The target is the ATP synthase epsilon chain from Bacteria candidate phyla, and the sequence used may represent one domain of it. The binding site lies along its largely helical C-terminal region, where hydrophobic side chains sit among lysines and glutamates.

Target sequence: MSNKLRLIIVSQEEQLLDQEVDSVSLLTQNGVITILKDHQPLISKLEFGELEYQVGNQRHNILLTQGFVNKKPNNQVLVVVDSAFSARELNNEKIKVAVAKAKEAFKITKDKRELLMIESSLKQLFWELQLANKKKKS

The starting design, which serves as the first lead, is an 83-residue minibinder that meets the site with two helices and their connecting loop.

Starting sequence: SEELEEEIEEEKEMIKLLRELIKLLRALIKRFRKLRKSGEMPPEEADEVIAQLKSMAKFAKDMIAEAEEEIAELRAEIAKEKQ

In silico complex, binder last:
Amino acid sequence: MSNKLRLIIVSQEEQLLDQEVDSVSLLTQNGVITILKDHQPLISKLEFGELEYQVGNQRHNILLTQGFVNKKPNNQVLVVVDSAFSARELNNEKIKVAVAKAKEAFKITKDKRELLMIESSLKQLFWELQLANKKKKS
Amino acid sequence: SEELEEEIEEEKEMIKLLRELIKLLRALIKRFRKLRKSGEMPPEEADEVIAQLKSMAKFAKDMIAEAEEEIAELRAEIAKEKQ
């Protein structure tokens, strides 16, 4: 029997994380909140930013896009996002791959839906770049 | 030093990639403007997407400027080491 939170992170089509954790910290519209075991149930919109969760003495960070969090009475924390990335320094290989993929998709599409998908993937890339740029300045 | 030269090359590669990205962003803006003009996309939706793309382009330009400053600092450090 667990005395911990169960953190579940899902995107549109897949489960990205399902893990027992000691705490979860999230950026909401109203600021950073920290959820512990037996925290009041809540539902809130998530801003672009880092989710931090702690397991024992280790802290883990995941970069989230827009979404929402639902902390349930049974100590389940459900996080629903468009996508999630580990909070790591972005390198030139990741940028190169993302640019190449977007350029190829752009060459063959004239469809509004596919153009919006390209725009969405670029928003994700720029979110990662913005996070990496903030770390350089600190 | 060899380490400083490698850092310069990494910054140069990032600048090259950011320039390619700016070209793509500008091309996307043109496409969304066409969709707005043709009525295929509601004006409010198109304007929001175009504003997001412009913000990305500005951020990429700012990153290029910062990388160019970093390269100048690294070159000055290399010159100091060679004295």

All structures and binding outcomes here are computed predictions, not measurements.

## Variant 1: E10R/L25N

E10R/L25N, both in helix 1, leaves predicted binding about the same, and the starting design remains the lead. Binder R10 keeps the backbone hydrogen bond to target N92. Binder N25 gives up leucine's packing against target F126 and only grazes L122, suggesting that this hydrophobic contact is dispensable.

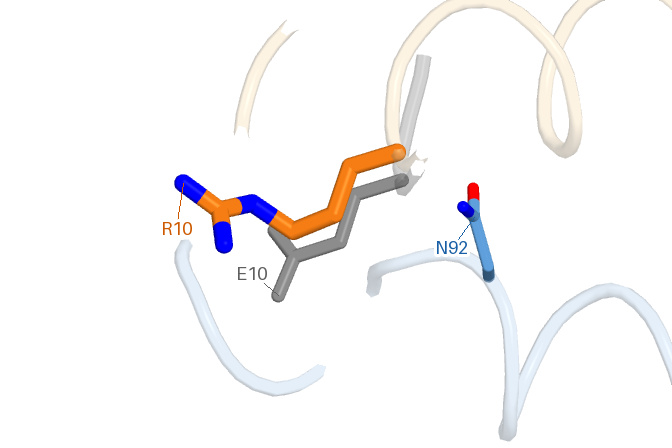
E10R beside target N92, with the old side chain in gray, the new one in orange and target residues in blue. These views use one predicted model apiece and draw its polar contacts as dashes; the description keeps to bonds found in a majority of the models.

## Variant 2: E13A/E45L

With E13A/E45L, the modelled interface is essentially no better or worse, and neither change is kept. The binder loses two salt bridges, from E13 in helix 1 to target K96 and from E45 in helix 2 to target K112. These may contribute little, or new contacts, including binder M41 against target L116, may compensate.

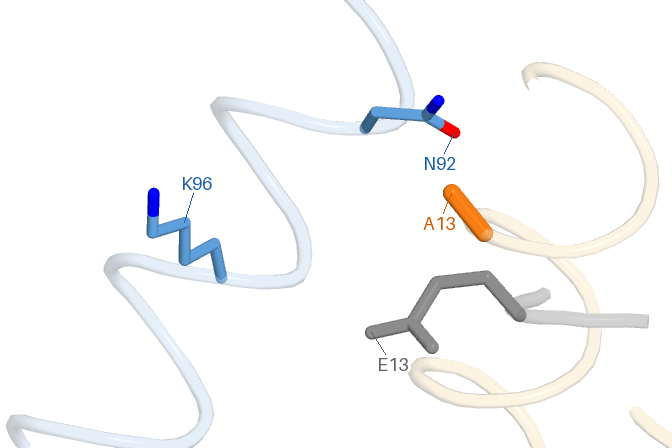
E13A near target N92 and K96.

## Variant 3: E20W/F59M

E20W/F59M is predicted to weaken binding and is dropped. In helix 1, binder W20 lies against target V99 and K103 but cannot replace glutamate's salt bridge to that lysine. In helix 2, binder M59 retains target F126 and Q130 while losing L129. Either loss could account for the result.

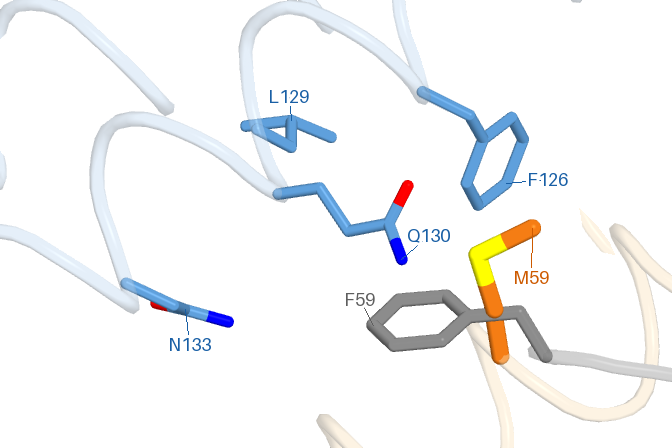
F59M with target F126, L129, Q130 and N133.

## Variant 4: L25R/E40Q

L25R/E40Q is computed to be neutral, so the current lead stands. Binder position 25 again loses its packing on target F126, although binder L18 now reaches that ring and target L129. In the loop, binder Q40 only brushes target K112, as the glutamate did.

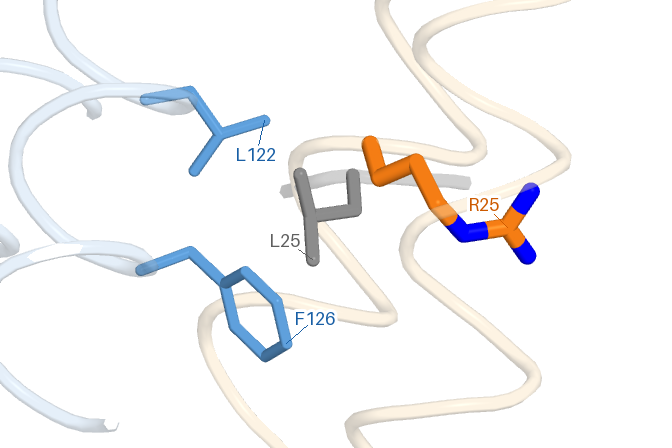
L25R near target L122 and F126.

## Variant 5: L21E/E40D

Predicted binding holds steady with L21E/E40D, which is not adopted. Binder E21, in helix 1, still touches target V99, but neither it nor binder A60 now packs against target F126. Binder D40 stays peripheral. Tolerance of a charge suggests that leucine is not essential at position 21.

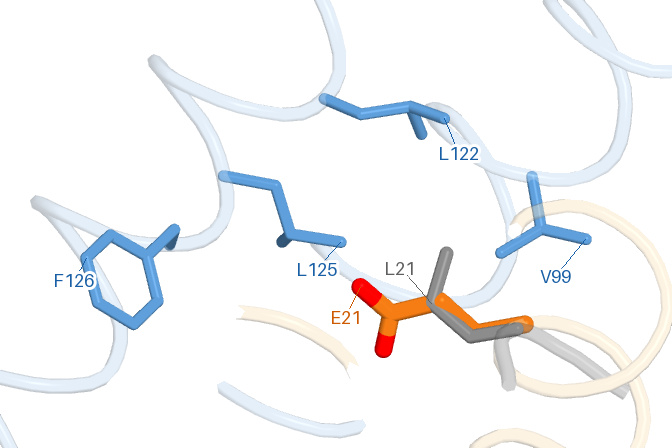
L21E among target V99, L122, L125 and F126.

## Variant 6: F32Q/E66D

The modelled interface deteriorates with F32Q/E66D, and the pair is discarded. Binder F32, in helix 1, rests on target L115 and L116, a nonpolar surface that glutamine scarcely engages. In helix 2, shortening binder E66 to aspartate removes its salt bridge to target K137. The two effects cannot be separated here.

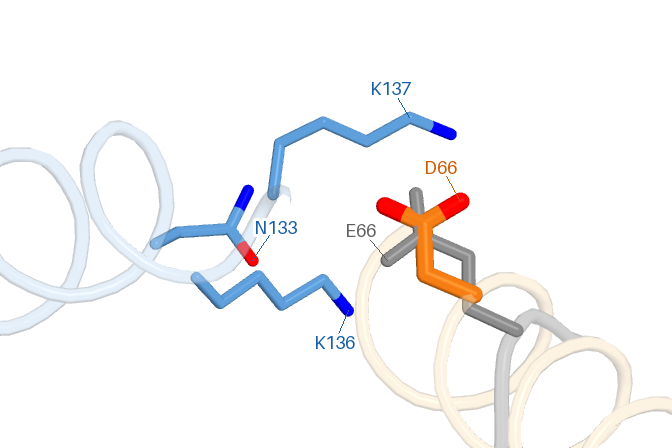
E66D with target N133, K136 and K137.

## Variant 7: F32Y/Q52Y

F32Y/Q52Y is computed to be strongly unfavorable and is rejected. Binder Y32 keeps its packing on target L116 and forms hydrogen bonds to target E119 and the L115 backbone. Binder Y52, in helix 2, retains target K123 and also reaches target F48, G49 and L63, outside the original site.

Meanwhile, binder E45 loses its salt bridge to target K112, and binder L53 leaves target E119. The larger side chains may shift the binder into a poorer fit despite their added contacts.

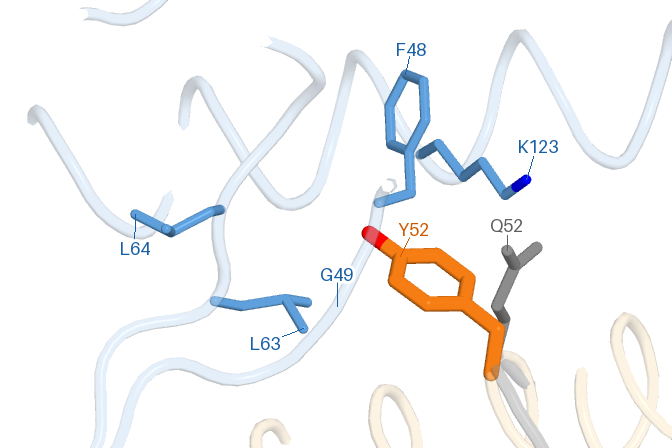
Q52Y with target F48, G49, L63, L64 and K123, the old binder overlaid on the new pose.

## Variant 8: E11D/L21I

E11D/L21I makes no appreciable difference to predicted binding and is not retained. Binder I21 preserves leucine's contacts with target V99 and F126. The shorter D11 in helix 1 loses the salt bridge to target K136, but binder E70 pairs with that lysine instead, possibly offsetting the loss.

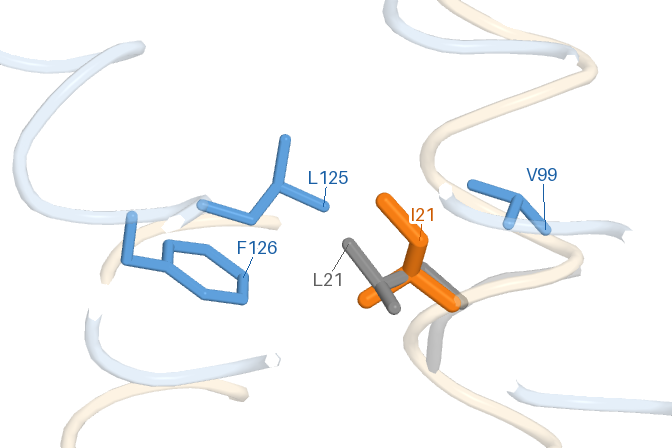
L21I with target V99, L125 and F126, the old binder overlaid on the new pose.

## Variant 9: L21Y/L24Y

L21Y/L24Y is predicted to weaken binding, leaving the current lead in place. Binder Y21 trades target V99 and F126 for L122, L125 and L129, with a hydrogen bond to the L122 backbone. One turn along, binder Y24 keeps target A102 and F106 but exchanges L122 for V99 and K103. Binder A60 also loses target F126. Two bulky, polar-tipped rings may fit poorly in this hydrophobic middle of the interface.

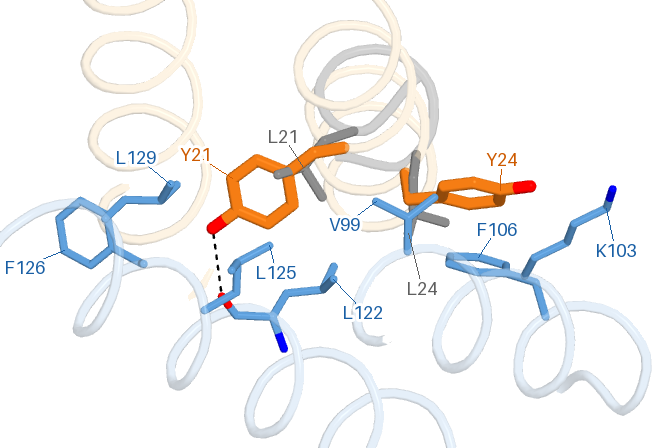
L21Y/L24Y among target V99, K103, F106, L122, L125, F126 and L129.

## Variant 10: L17K/L21Y

With L17K/L21Y, the modelled interface deteriorates sharply, and both changes are dropped. Binder K17 keeps leucine's contacts with target N92, I95 and K96, but brings a positive charge near a hydrophobic residue and another lysine, a plausible penalty. Binder Y21 again lies against target L122, L125 and L129, here also F126, which binder A60 again loses. The tyrosine may therefore share responsibility.

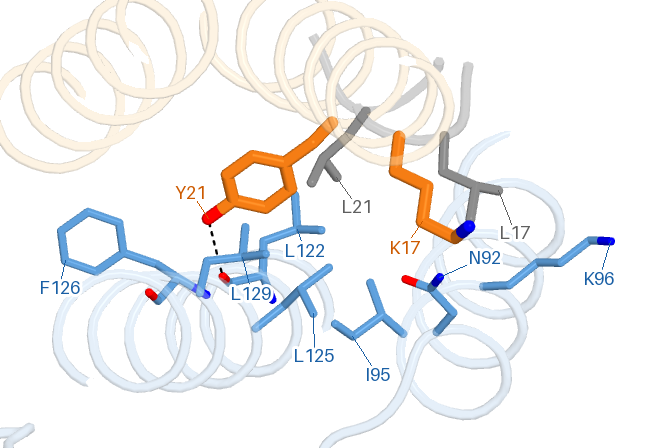
L17K/L21Y with target N92, I95, K96, L122, L125, F126 and L129.

## Variant 11: R31Y/F32H

R31Y/F32H is computed to be unfavorable and is set aside. Binder Y31 still contacts target F106 and L115 but lacks arginine's hydrogen bond to the target T109 backbone. Binder H32 exchanges packing on target L115 and L116 for a hydrogen bond to E119. Binder L28, L35 and L53 also lose contacts, suggesting that the new polar bond does not repay the loosened packing.

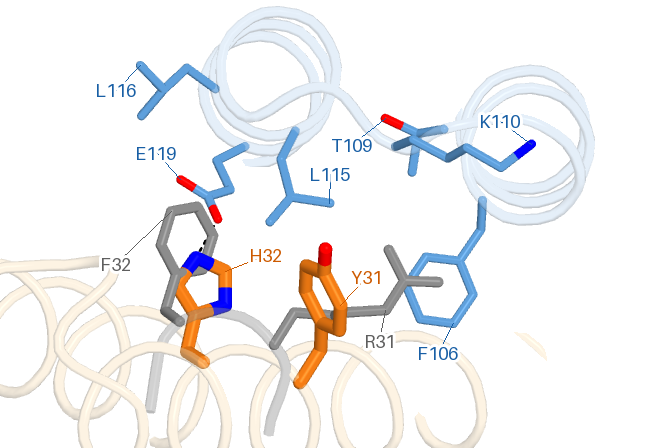
R31Y/F32H near target F106, T109, K110, L115, L116 and E119.

## Variant 12: E10N/A60S

E10N/A60S is predicted to strengthen binding and becomes the current lead. Binder N10 keeps the backbone hydrogen bond to target N92, while S60 in helix 2 touches target F126 more lightly than alanine did. Binder L18 gains packing on target I95.

Removing a negative charge near target E89 might help, although binder E6 now approaches that same glutamate. The contacts do not clearly explain the gain or assign it to either change.

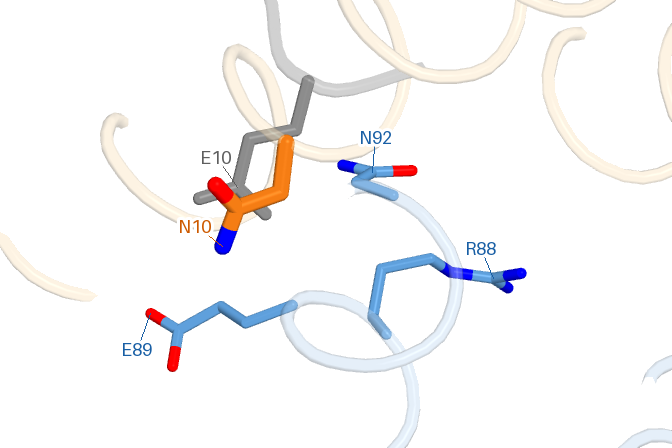
E10N beside target R88, E89 and N92.

## Variant 13: L17M/L28K

On the new lead, L17M/L28K is predicted to weaken binding greatly and is rejected. The binder cannot be placed reliably, so its new contacts are unknown. In the lead, binder L17 sits against target N92, I95 and K96, and binder L28 against target F106 and I118. Burying lysine beside the latter hydrophobic pair is a likely cost, though methionine may also contribute.

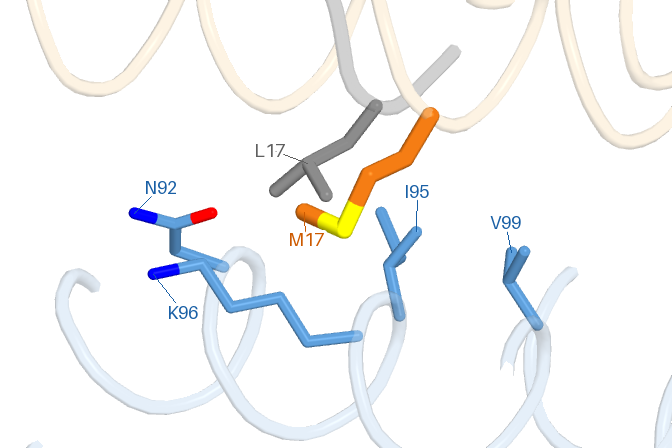
L17M with target N92, I95, K96 and V99.

## Variant 14: E20M/M56V

The modelled interface deteriorates with E20M/M56V, so the lead is unchanged. Binder M20 contacts target V99 in place of the salt bridge to K103. In helix 2, binder V56 keeps target F126 but trades target L122 and K123 for F48 and L63, and binder N10 loses its hydrogen bond. Both the missing charge and a shift around the shorter, branched valine could matter.

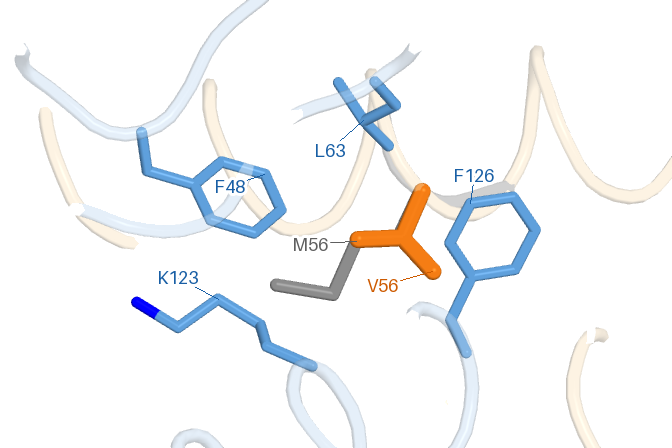
M56V with target F48, L63, K123 and F126, the old binder overlaid on the new pose.

## Variant 15: L21A/F59M

With L21A/F59M, the modelled interface improves, and both changes join the current lead. Binder A21 withdraws from target F126 and only grazes V99, while binder M59 keeps target F126, L129 and Q130 but loses N133. New packing joins binder L24 to target K103, binder M56 to target E119 and binder S60 to target F126.

Less bulky side chains may let the helices settle closer to the target. F59M also appears in the unfavorable variant 3, so its own contribution is uncertain.

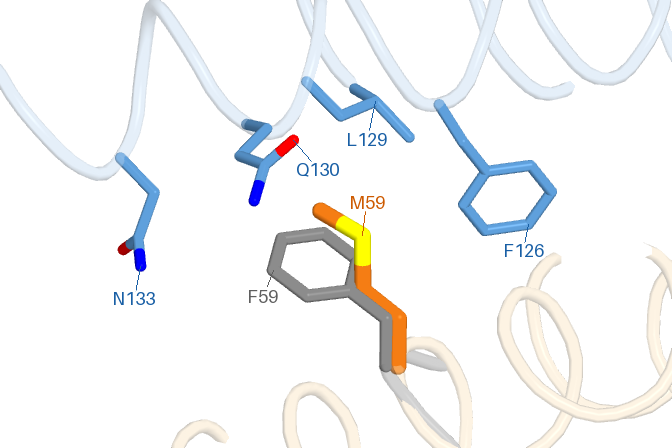
F59M beside target F126, L129, Q130 and N133.

## Variant 16: N10D/E73K

N10D/E73K leaves predicted binding about level and is not carried forward. Binder D10 keeps the backbone hydrogen bond to target N92 and gains contact with R88, but lies close to the like-charged target E89, effects that may cancel. Binder position 73, in helix 2, makes no persistent target contact with either side chain.

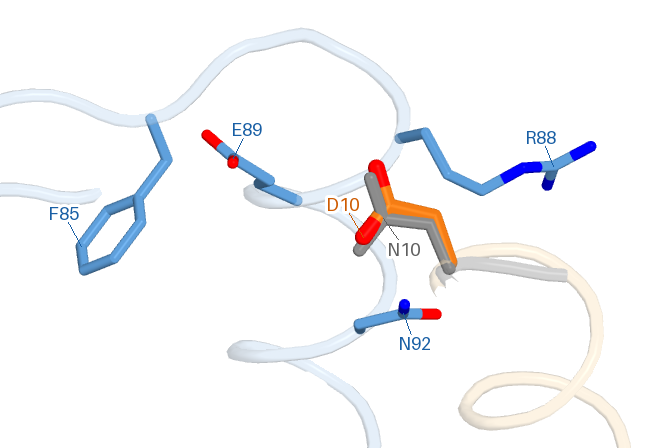
N10D near target F85, R88, E89 and N92.

## Final design and target preferences

The best design overall is variant 15, which carries E10N/L21A/F59M/A60S. It is predicted to bind far more strongly than the starting design, and its interface is modelled with confidence.

Final sequence: SEELEEEIENEKEMIKLLREAIKLLRALIKRFRKLRKSGEMPPEEADEVIAQLKSMAKMSKDMIAEAEEEIAELRAEIAKEKQ

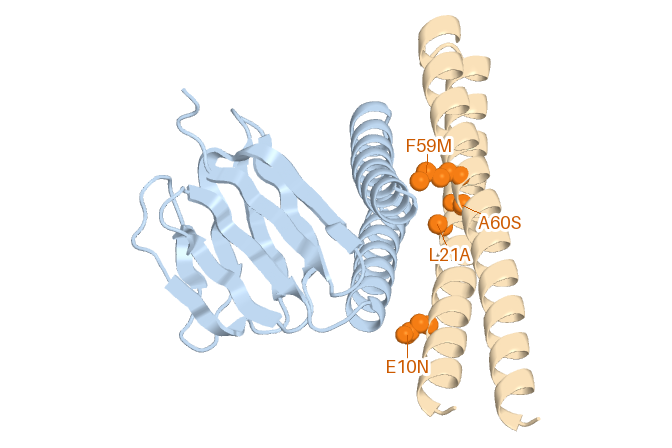
The final complex, with the target in pale blue, the binder in pale orange and side chains that differ from the start as orange spheres.

The predictions favor a continuous hydrophobic face on the binder, although paired changes make each positional preference an inference. On helix 1, L17 and L18 cover target I95, L24 and L28 meet target F106, and F32 rests on target L115 and L116. On helix 2, flexible M56 and M59 and small S60 gather around target F126. Among polar contacts, the predictions favor keeping binder E20 opposite target K103, since both variants that remove it fare worse.

Binder positions 10, 25 and 40 appear tolerant, with asparagine at 10 in the best design. Position 21 accepts small or medium side chains and does best as alanine alongside M59. The predictions argue against tyrosine at binder positions 21, 24 and 52, lysine at 17 or 28, shortening M56 to valine, and polar groups at 32, even where such changes add contacts or hydrogen bonds.